# Side-chain swaps in a minibinder against a Bacteroidales transcriptional repressor

The surface that the binder covers on this Bacteroidales transcriptional repressor is built from helices and loops. It offers a largely nonpolar patch, arginines that can pair with acidic side chains, and a loop of small residues. The 81-residue minibinder meets it with its first two helices. All structures and effects on binding described here come from computation, not experiment.

Target sequence: MSDNDIILLFREKGLRLTPQRMNIYRTLCELHHPTAEEVWEAVRKKIPAITVATIYNTLECLVSSQLAEKVFTLDNKMYFDADTRPHQHLYDNHSHCIADLHDEQLTGLILEHIKKNKQLSNFELQDIKIQLIGHYISPEK

Starting binder: QSEEEELVKYVEEMKEDMKEERREIVEELGDRLSEEELREAIREMYEEYMSLLDMIIEDEPEELKKEAIKMFKAFIKAIEQ

Modelled complex:
Amino acid sequence: MSDNDIILLFREKGLRLTPQRMNIYRTLCELHHPTAEEVWEAVRKKIPAITVATIYNTLECLVSSQLAEKVFTLDNKMYFDADTRPHQHLYDNHSHCIADLHDEQLTGLILEHIKKNKQLSNFELQDIKIQLIGHYISPEK
Amino acid sequence: QSEEEELVKYVEEMKEDMKEERREIVEELGDRLSEEELREAIREMYEEYMSLLDMIIEDEPEELKKEAIKMFKAFIKAIEQ
Repeated sequence: MSDNDIILLFREKGLRLTPQRMNIYRTLCELHHPTAEEVWEAVRKKIPAITVATIYNTLECLVSSQLAEKVFTLDNKMYFDADTRPHQHLYDNHSHCIADLHDEQLTGLILEHIKKNKQLSNFELQDIKIQLIGHYISPEK
Repeated sequence: QSEEEELVKYVEEMKEDMKEERREIVEELGDRLSEEELREAIREMYEEYMSLLDMIIEDEPEELKKEAIKMFKAFIKAIEQ
């Protein structure tokens, strides 16, 4: 994603353009489901004076603006994901790694089933988060 | 809104954000950095904003680019006096 692509995206979402925010967002897009600390370690290589507080505040701003999402896992850590498209996560509980799964049929099946559930008739569903927890039996597929 | 009005809005927001970021650097890091280190952090921040300005005005006529850069540098100088 180019700097101009980021500028256009921030304008569309109504985010104020600052070099710190652009660097944090670019770094988030480059990393694979990082924690805030991992983002901070990567960004400080480019901006040595950046504080952890600035990283947290910016990540929260990105989430509020729908440019990032929070990903919670069994290890009680909060990870961040710049891919806000509907998708699923695989959490490998042996390696503690998060991978993406893009299965639109899975999400659709869950939505169809939920629509038939009368216990949810007075509940406005806004989002579904799907995380498959396990480990890889065989590497590389 | 015209494309020119939108550009002016972004430049004015950048000027405001630059002032606030300077204040934050001093407040958060002023007791933890030497005067030299603090000055360098502020200088680097200004350079990043100049780079952002260059990207925003890239497609504008050269005379407008020169004027925008000159005004932005004057604003930076005014902050530091």

At the start, Leu52 on binder helix 2 lies against target Ile7, Leu17, Thr18, Pro19 and Met22. On binder helix 1, Glu16 and Asp17 form salt bridges with target Arg16, while Glu21 and Glu28 hydrogen-bond to target Gln20 and Thr51, respectively. Each trial modifies the reference, meaning the best design so far, and is compared with it.

## 1. Ile25Thr and Glu28Val

Together, the helix 1 swaps Ile25Thr and Glu28Val are predicted to be neutral. Both new side chains touch target Ala49, but valine cannot keep the glutamate's hydrogen bond to target Thr51. New packing here and at target Leu17 and Pro48 may offset that loss. The starting design remains the reference.

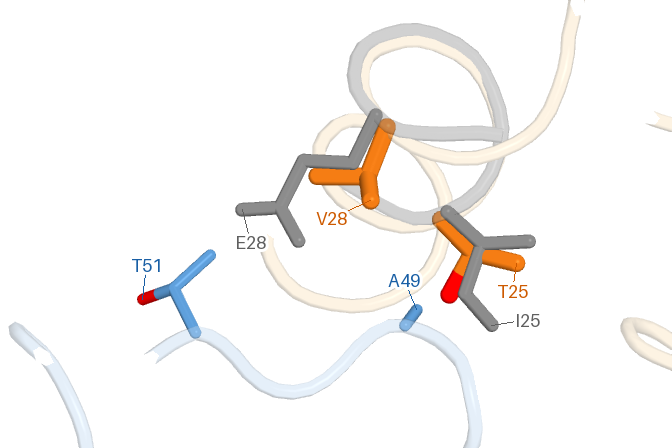
Glu28Val and Ile25Thr near target Ala49 and Thr51, with the old binder laid onto the new pose (old side chains gray, new orange, target residues blue). Throughout, dashed lines are the polar contacts of just the one model drawn; the description keeps to bonds found in a majority of the models.

## 2. Glu13Met

Glu13Met, on helix 1, ranks lower. The glutamate rests against target Arg16 and shares a backbone hydrogen bond with it, whereas the variant cannot be placed reliably on the target. Losing a negative charge beside the arginine may be responsible.

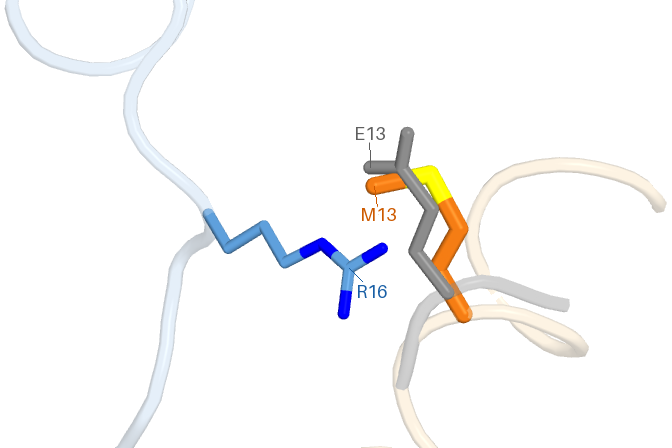
Glu13Met beside target Arg16.

## 3. Glu21Gln and Leu52Val

Combining Glu21Gln with Leu52Val gives a poorer predicted binder. Binder Glu21 hydrogen-bonds to target Gln20 and binder Leu52 fills the nonpolar patch, but the variant's pose is uncertain. The shorter valine may fail to span the patch, although the two swaps cannot be separated.

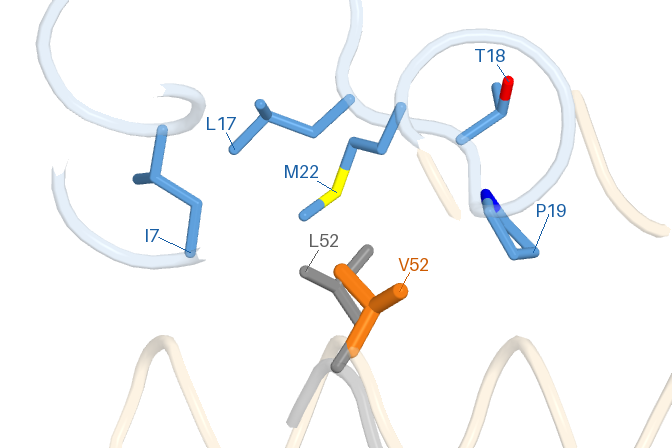
Leu52Val among target Ile7, Leu17, Thr18, Pro19 and Met22.

## 4. Asp17Trp and Ile56Met

With Asp17Trp and Ile56Met, the design scores below the reference. A bulky neutral ring replaces the carboxylate paired with target Arg16, and methionine replaces a helix 2 isoleucine that grazes target Arg11 and Leu17. No dependable pose emerges, and either swap could contribute.

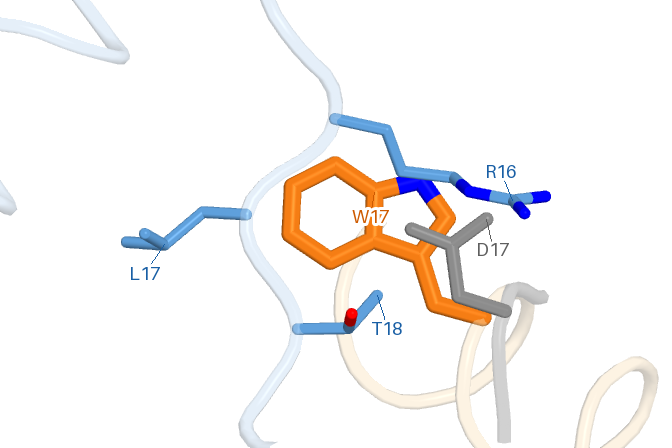
Asp17Trp with target Arg16, Leu17 and Thr18.

## 5. Met14Ile

Met14Ile, on helix 1, is predicted to be deleterious. The methionine only brushes target Leu17, so its contacts do not explain why the variant lacks a reliable placement.

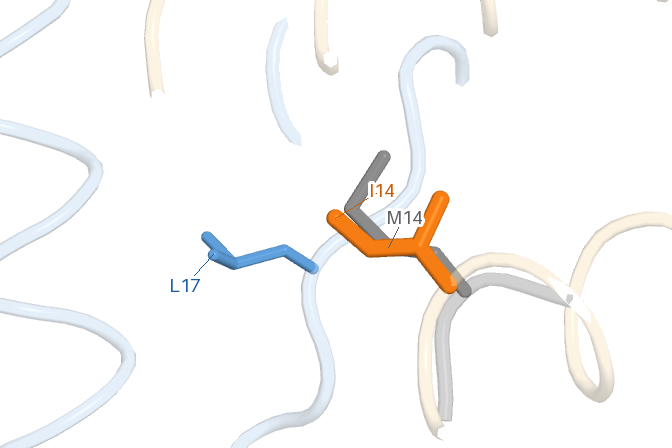
Met14Ile next to target Leu17.

## 6. Tyr49His

The helix 2 swap Tyr49His ranks lower. Tyrosine covers target Thr18 and Pro19, and aromatic rings generally pack well against proline. The smaller, more polar histidine may cover this spot less effectively, though its own contacts are uncertain.

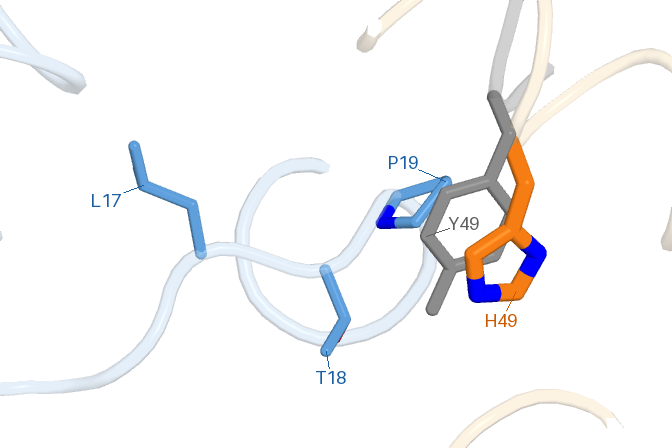
Tyr49His with target Leu17, Thr18 and Pro19.

## 7. Met14Thr and Glu24Gln

Met14Thr and Glu24Gln, both on helix 1, yield a far better predicted binder, which becomes the reference. Binder Glu24 has no steady contact, but Gln24 hydrogen-bonds to target Gln20 and Thr54 and lies against target Ala49 and Thr51. An amide both donates and accepts hydrogen bonds, which may suit this uncharged site.

Binder Thr14 makes no steady contact. Binder Tyr10 shifts from target Arg11 to Leu17, hydrogen-bonding to its backbone, while binder Glu13 loosens from target Arg16. The contacts suggest a role for Glu24Gln, but neither swap is tested alone.

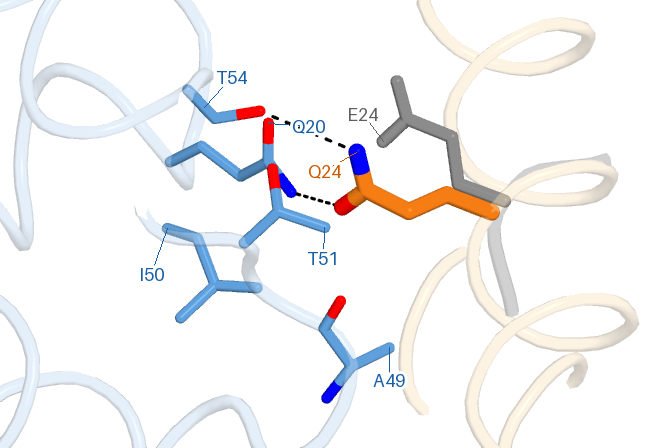
Glu24Gln among target Gln20, Ala49, Ile50, Thr51 and Thr54, with the old binder laid onto the new pose.

## 8. Glu21Asn and Tyr49Leu

Glu21Asn with Tyr49Leu scores far below the new reference. The original side chains meet target Gln20 and Pro19, respectively, and the variant has no clear pose. Shorter reach at binder position 21, loss of the ring at 49, or both could account for this.

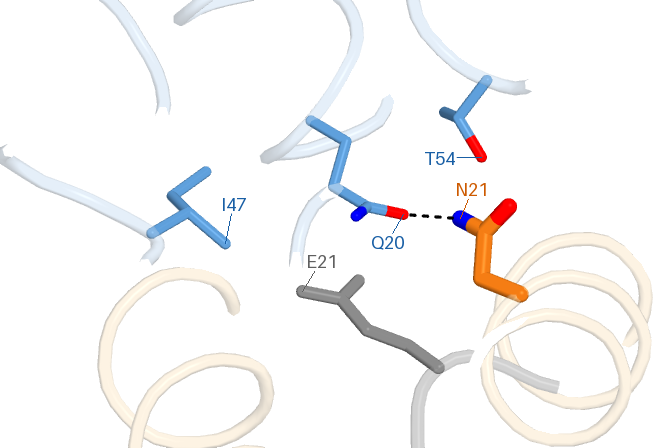
Glu21Asn with target Gln20, Ile47 and Thr54.

## 9. Glu28Trp and Glu48Arg

The pair Glu28Trp and Glu48Arg ranks much lower. On helix 1, tryptophan keeps the contact with target Thr51 but loses target Ala49. On helix 2, arginine touches target Pro19 as glutamate does. These modest contact changes do not readily explain so large a drop, and the shift toward positive charge may matter.

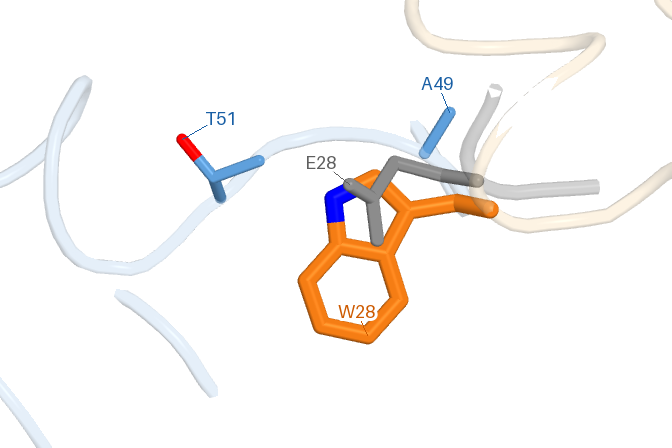
Glu28Trp beside target Ala49 and Thr51.

## 10. Glu21Gly

Glu21Gly is predicted to be strongly deleterious. It removes the side chain that leans on target Gln20 and leaves the binder's placement uncertain. Glycine also favors helices poorly, so helix 1 itself may suffer.

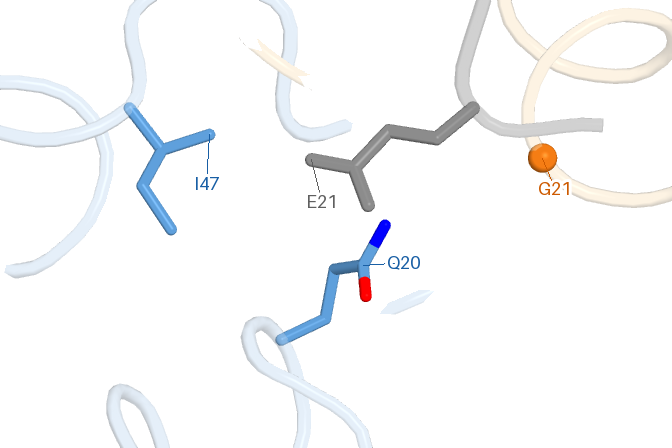
Glu21Gly near target Gln20 and Ile47.

## 11. Ile56Met

On its own, Ile56Met makes a poorer predicted binder. Methionine keeps the backbone hydrogen bond with target Arg11 and the contact with target Leu17, and it also reaches target Ile7. The contacts therefore do not explain the decline.

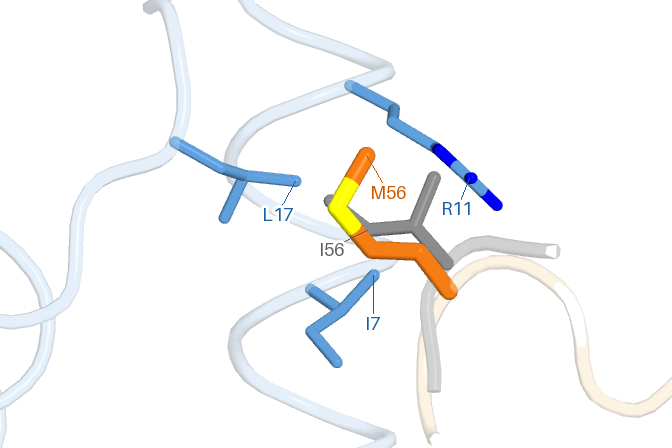
Ile56Met among target Ile7, Arg11 and Leu17.

## 12. Glu13Lys and Gln24Asp

A design carrying Glu13Lys and Gln24Asp ranks far lower. The shorter, charged aspartate loses the hydrogen bonds to target Gln20 and Thr54 and only skims target Ala49. Lysine makes fuller contact with target Arg16 than glutamate does, but brings like charges together. Both changes are plausibly costly.

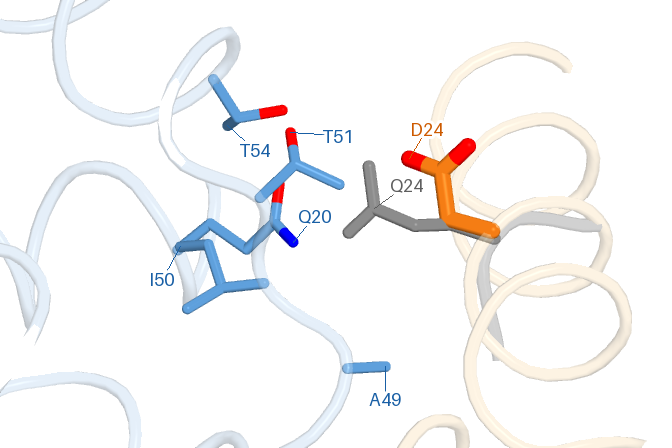
Gln24Asp with target Gln20, Ala49, Ile50, Thr51 and Thr54.

## 13. Glu28Gln and Tyr49Asn

Glu28Gln and Tyr49Asn together produce a much poorer predicted binder. In the reference, the glutamate lies along target Ala49 and Thr51 and the tyrosine covers target Pro19. The variant cannot be positioned with confidence. This again fits a need for the tyrosine ring, although Glu28Gln may share the cost.

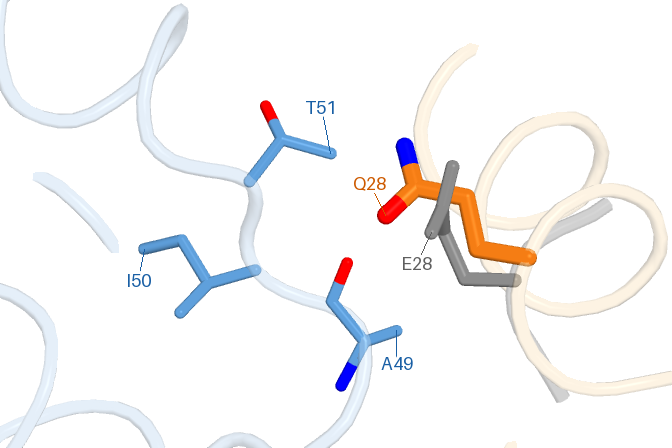
Glu28Gln near target Ala49, Ile50 and Thr51, with the variant laid onto the earlier design's pose.

## 14. Tyr10Glu

Tyr10Glu, on helix 1, scores far below the reference. Tyrosine both nestles against target Leu17 and hydrogen-bonds to its backbone. Glutamate has neither the ring nor the hydroxyl donor, which may be why no trustworthy pose results.

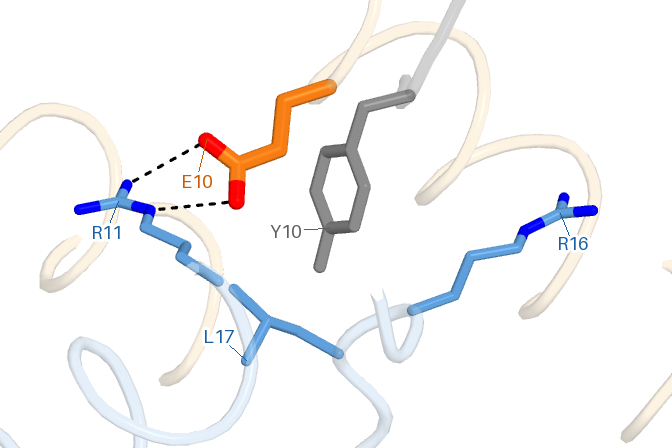
Tyr10Glu with target Arg11, Arg16 and Leu17.

## 15. Leu52Tyr

Leu52Tyr is predicted to be highly deleterious. Leucine fits among target Ile7, Leu17, Thr18, Pro19 and Met22, whereas the variant's placement is unresolved. A larger, rigid ring with a polar tip probably fits this patch poorly.

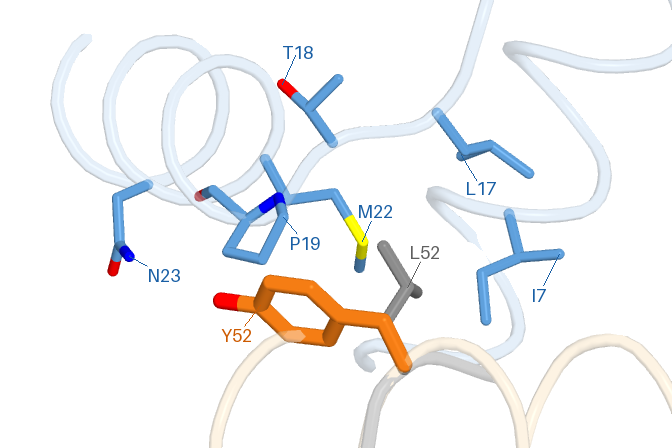
Leu52Tyr among target Ile7, Leu17, Thr18, Pro19, Met22 and Asn23, with the variant laid onto the earlier design's pose.

## 16. Glu48Asn

The Glu48Asn variant ranks lower. Asparagine still touches target Pro19, and the contact changes lie elsewhere: binder helix 1 gains hydrogen bonds to target Gln20 and Thr51 but loses some packing against target Leu17, Pro48 and Ala49. That trade may be unfavorable, though the cause is unclear.

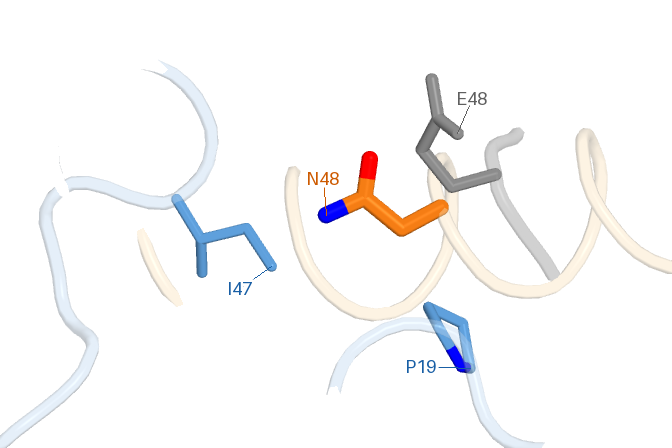
Glu48Asn beside target Pro19 and Ile47.

## 17. Ile56Asp

Ile56Asp gives a far poorer predicted binder. Isoleucine sits against target Leu17 and has a backbone hydrogen bond with target Arg11, while the variant has no well-defined pose. A carboxylate is probably costly beside the nonpolar patch, even with an arginine nearby.

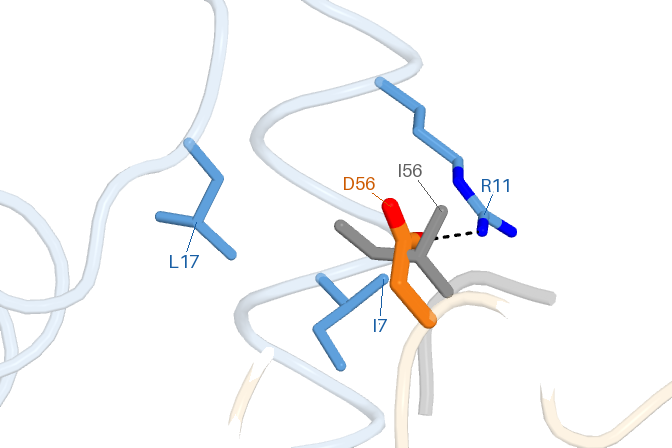
Ile56Asp with target Ile7, Arg11 and Leu17.

## 18. Ala41Gln

Ala41Gln, on helix 2, scores above the reference and is carried forward. Alanine has no steady target contact, and the longer glutamine just reaches target Pro48. Elsewhere, binder Glu13 gains a salt bridge with target Arg16, binder Tyr10 and Ile56 lose packing against target Leu17, and Ile56 loses its hydrogen bond with target Arg11. The faint new contact hardly explains the gain, which may be indirect.

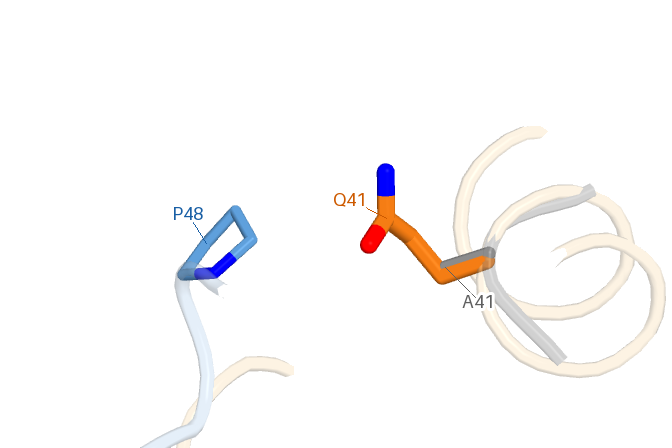
Ala41Gln near target Pro48.

## 19. Asp17Asn and Gln24Arg

With Asp17Asn and Gln24Arg, the design ranks far below the updated reference. Neutral asparagine cannot retain the salt bridge with target Arg16. Arginine brings bulk and charge to a position where glutamine now only lightly touches target Gln20, Ala49 and Thr54. The variant's pose is uncertain, and either swap may be responsible.

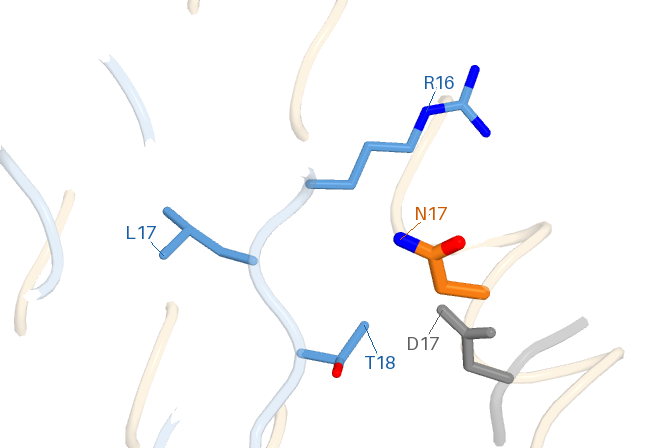
Asp17Asn with target Arg16, Leu17 and Thr18.

## The final design and what the target favors

The best design is the reference from trial 18. It carries Met14Thr, Glu24Gln and Ala41Gln, ranks far higher than the start, and has a confidently predicted interface.

Final binder: QSEEEELVKYVEETKEDMKEERRQIVEELGDRLSEEELREQIREMYEEYMSLLDMIIEDEPEELKKEAIKMFKAFIKAIEQ

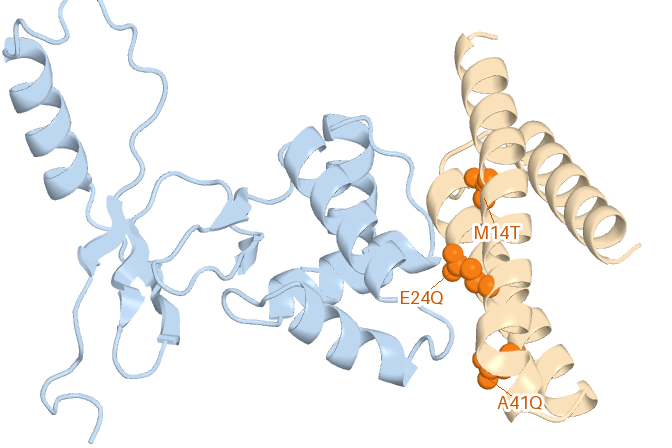
The final complex, with the target pale blue, the binder pale orange and side chains that differ from the start as orange spheres.

On binder helix 2, the predictions favor close nonpolar packing: leucine at 52 in the patch around target Leu17 and Met22, and tyrosine at 49 over target Thr18 and Pro19. Isoleucine is preferred to methionine or aspartate at binder position 56, glutamate to asparagine at 48, and glutamine to alanine at 41. Binder Met55 contacts target Ile7 but is untested.

On binder helix 1, they favor tyrosine at 10 to bond with the backbone of target Leu17, acidic side chains at 13 and 17 facing target Arg16, and glutamate at 21 against target Gln20. Binder Ile25, Glu28 and Leu29 cover the target loop around Ala49. Glutamine at binder position 24 is favored together with threonine at 14, although its hydrogen bonds do not persist in the final model. Evidence for binder positions 17, 24, 25 and 28 comes only from paired swaps.

The predictions argue against removing negative charge near target Arg16, replacing binder Tyr10 or Tyr49, shortening binder Glu21, resizing binder Leu52, or putting an acid at binder position 56 beside the nonpolar patch.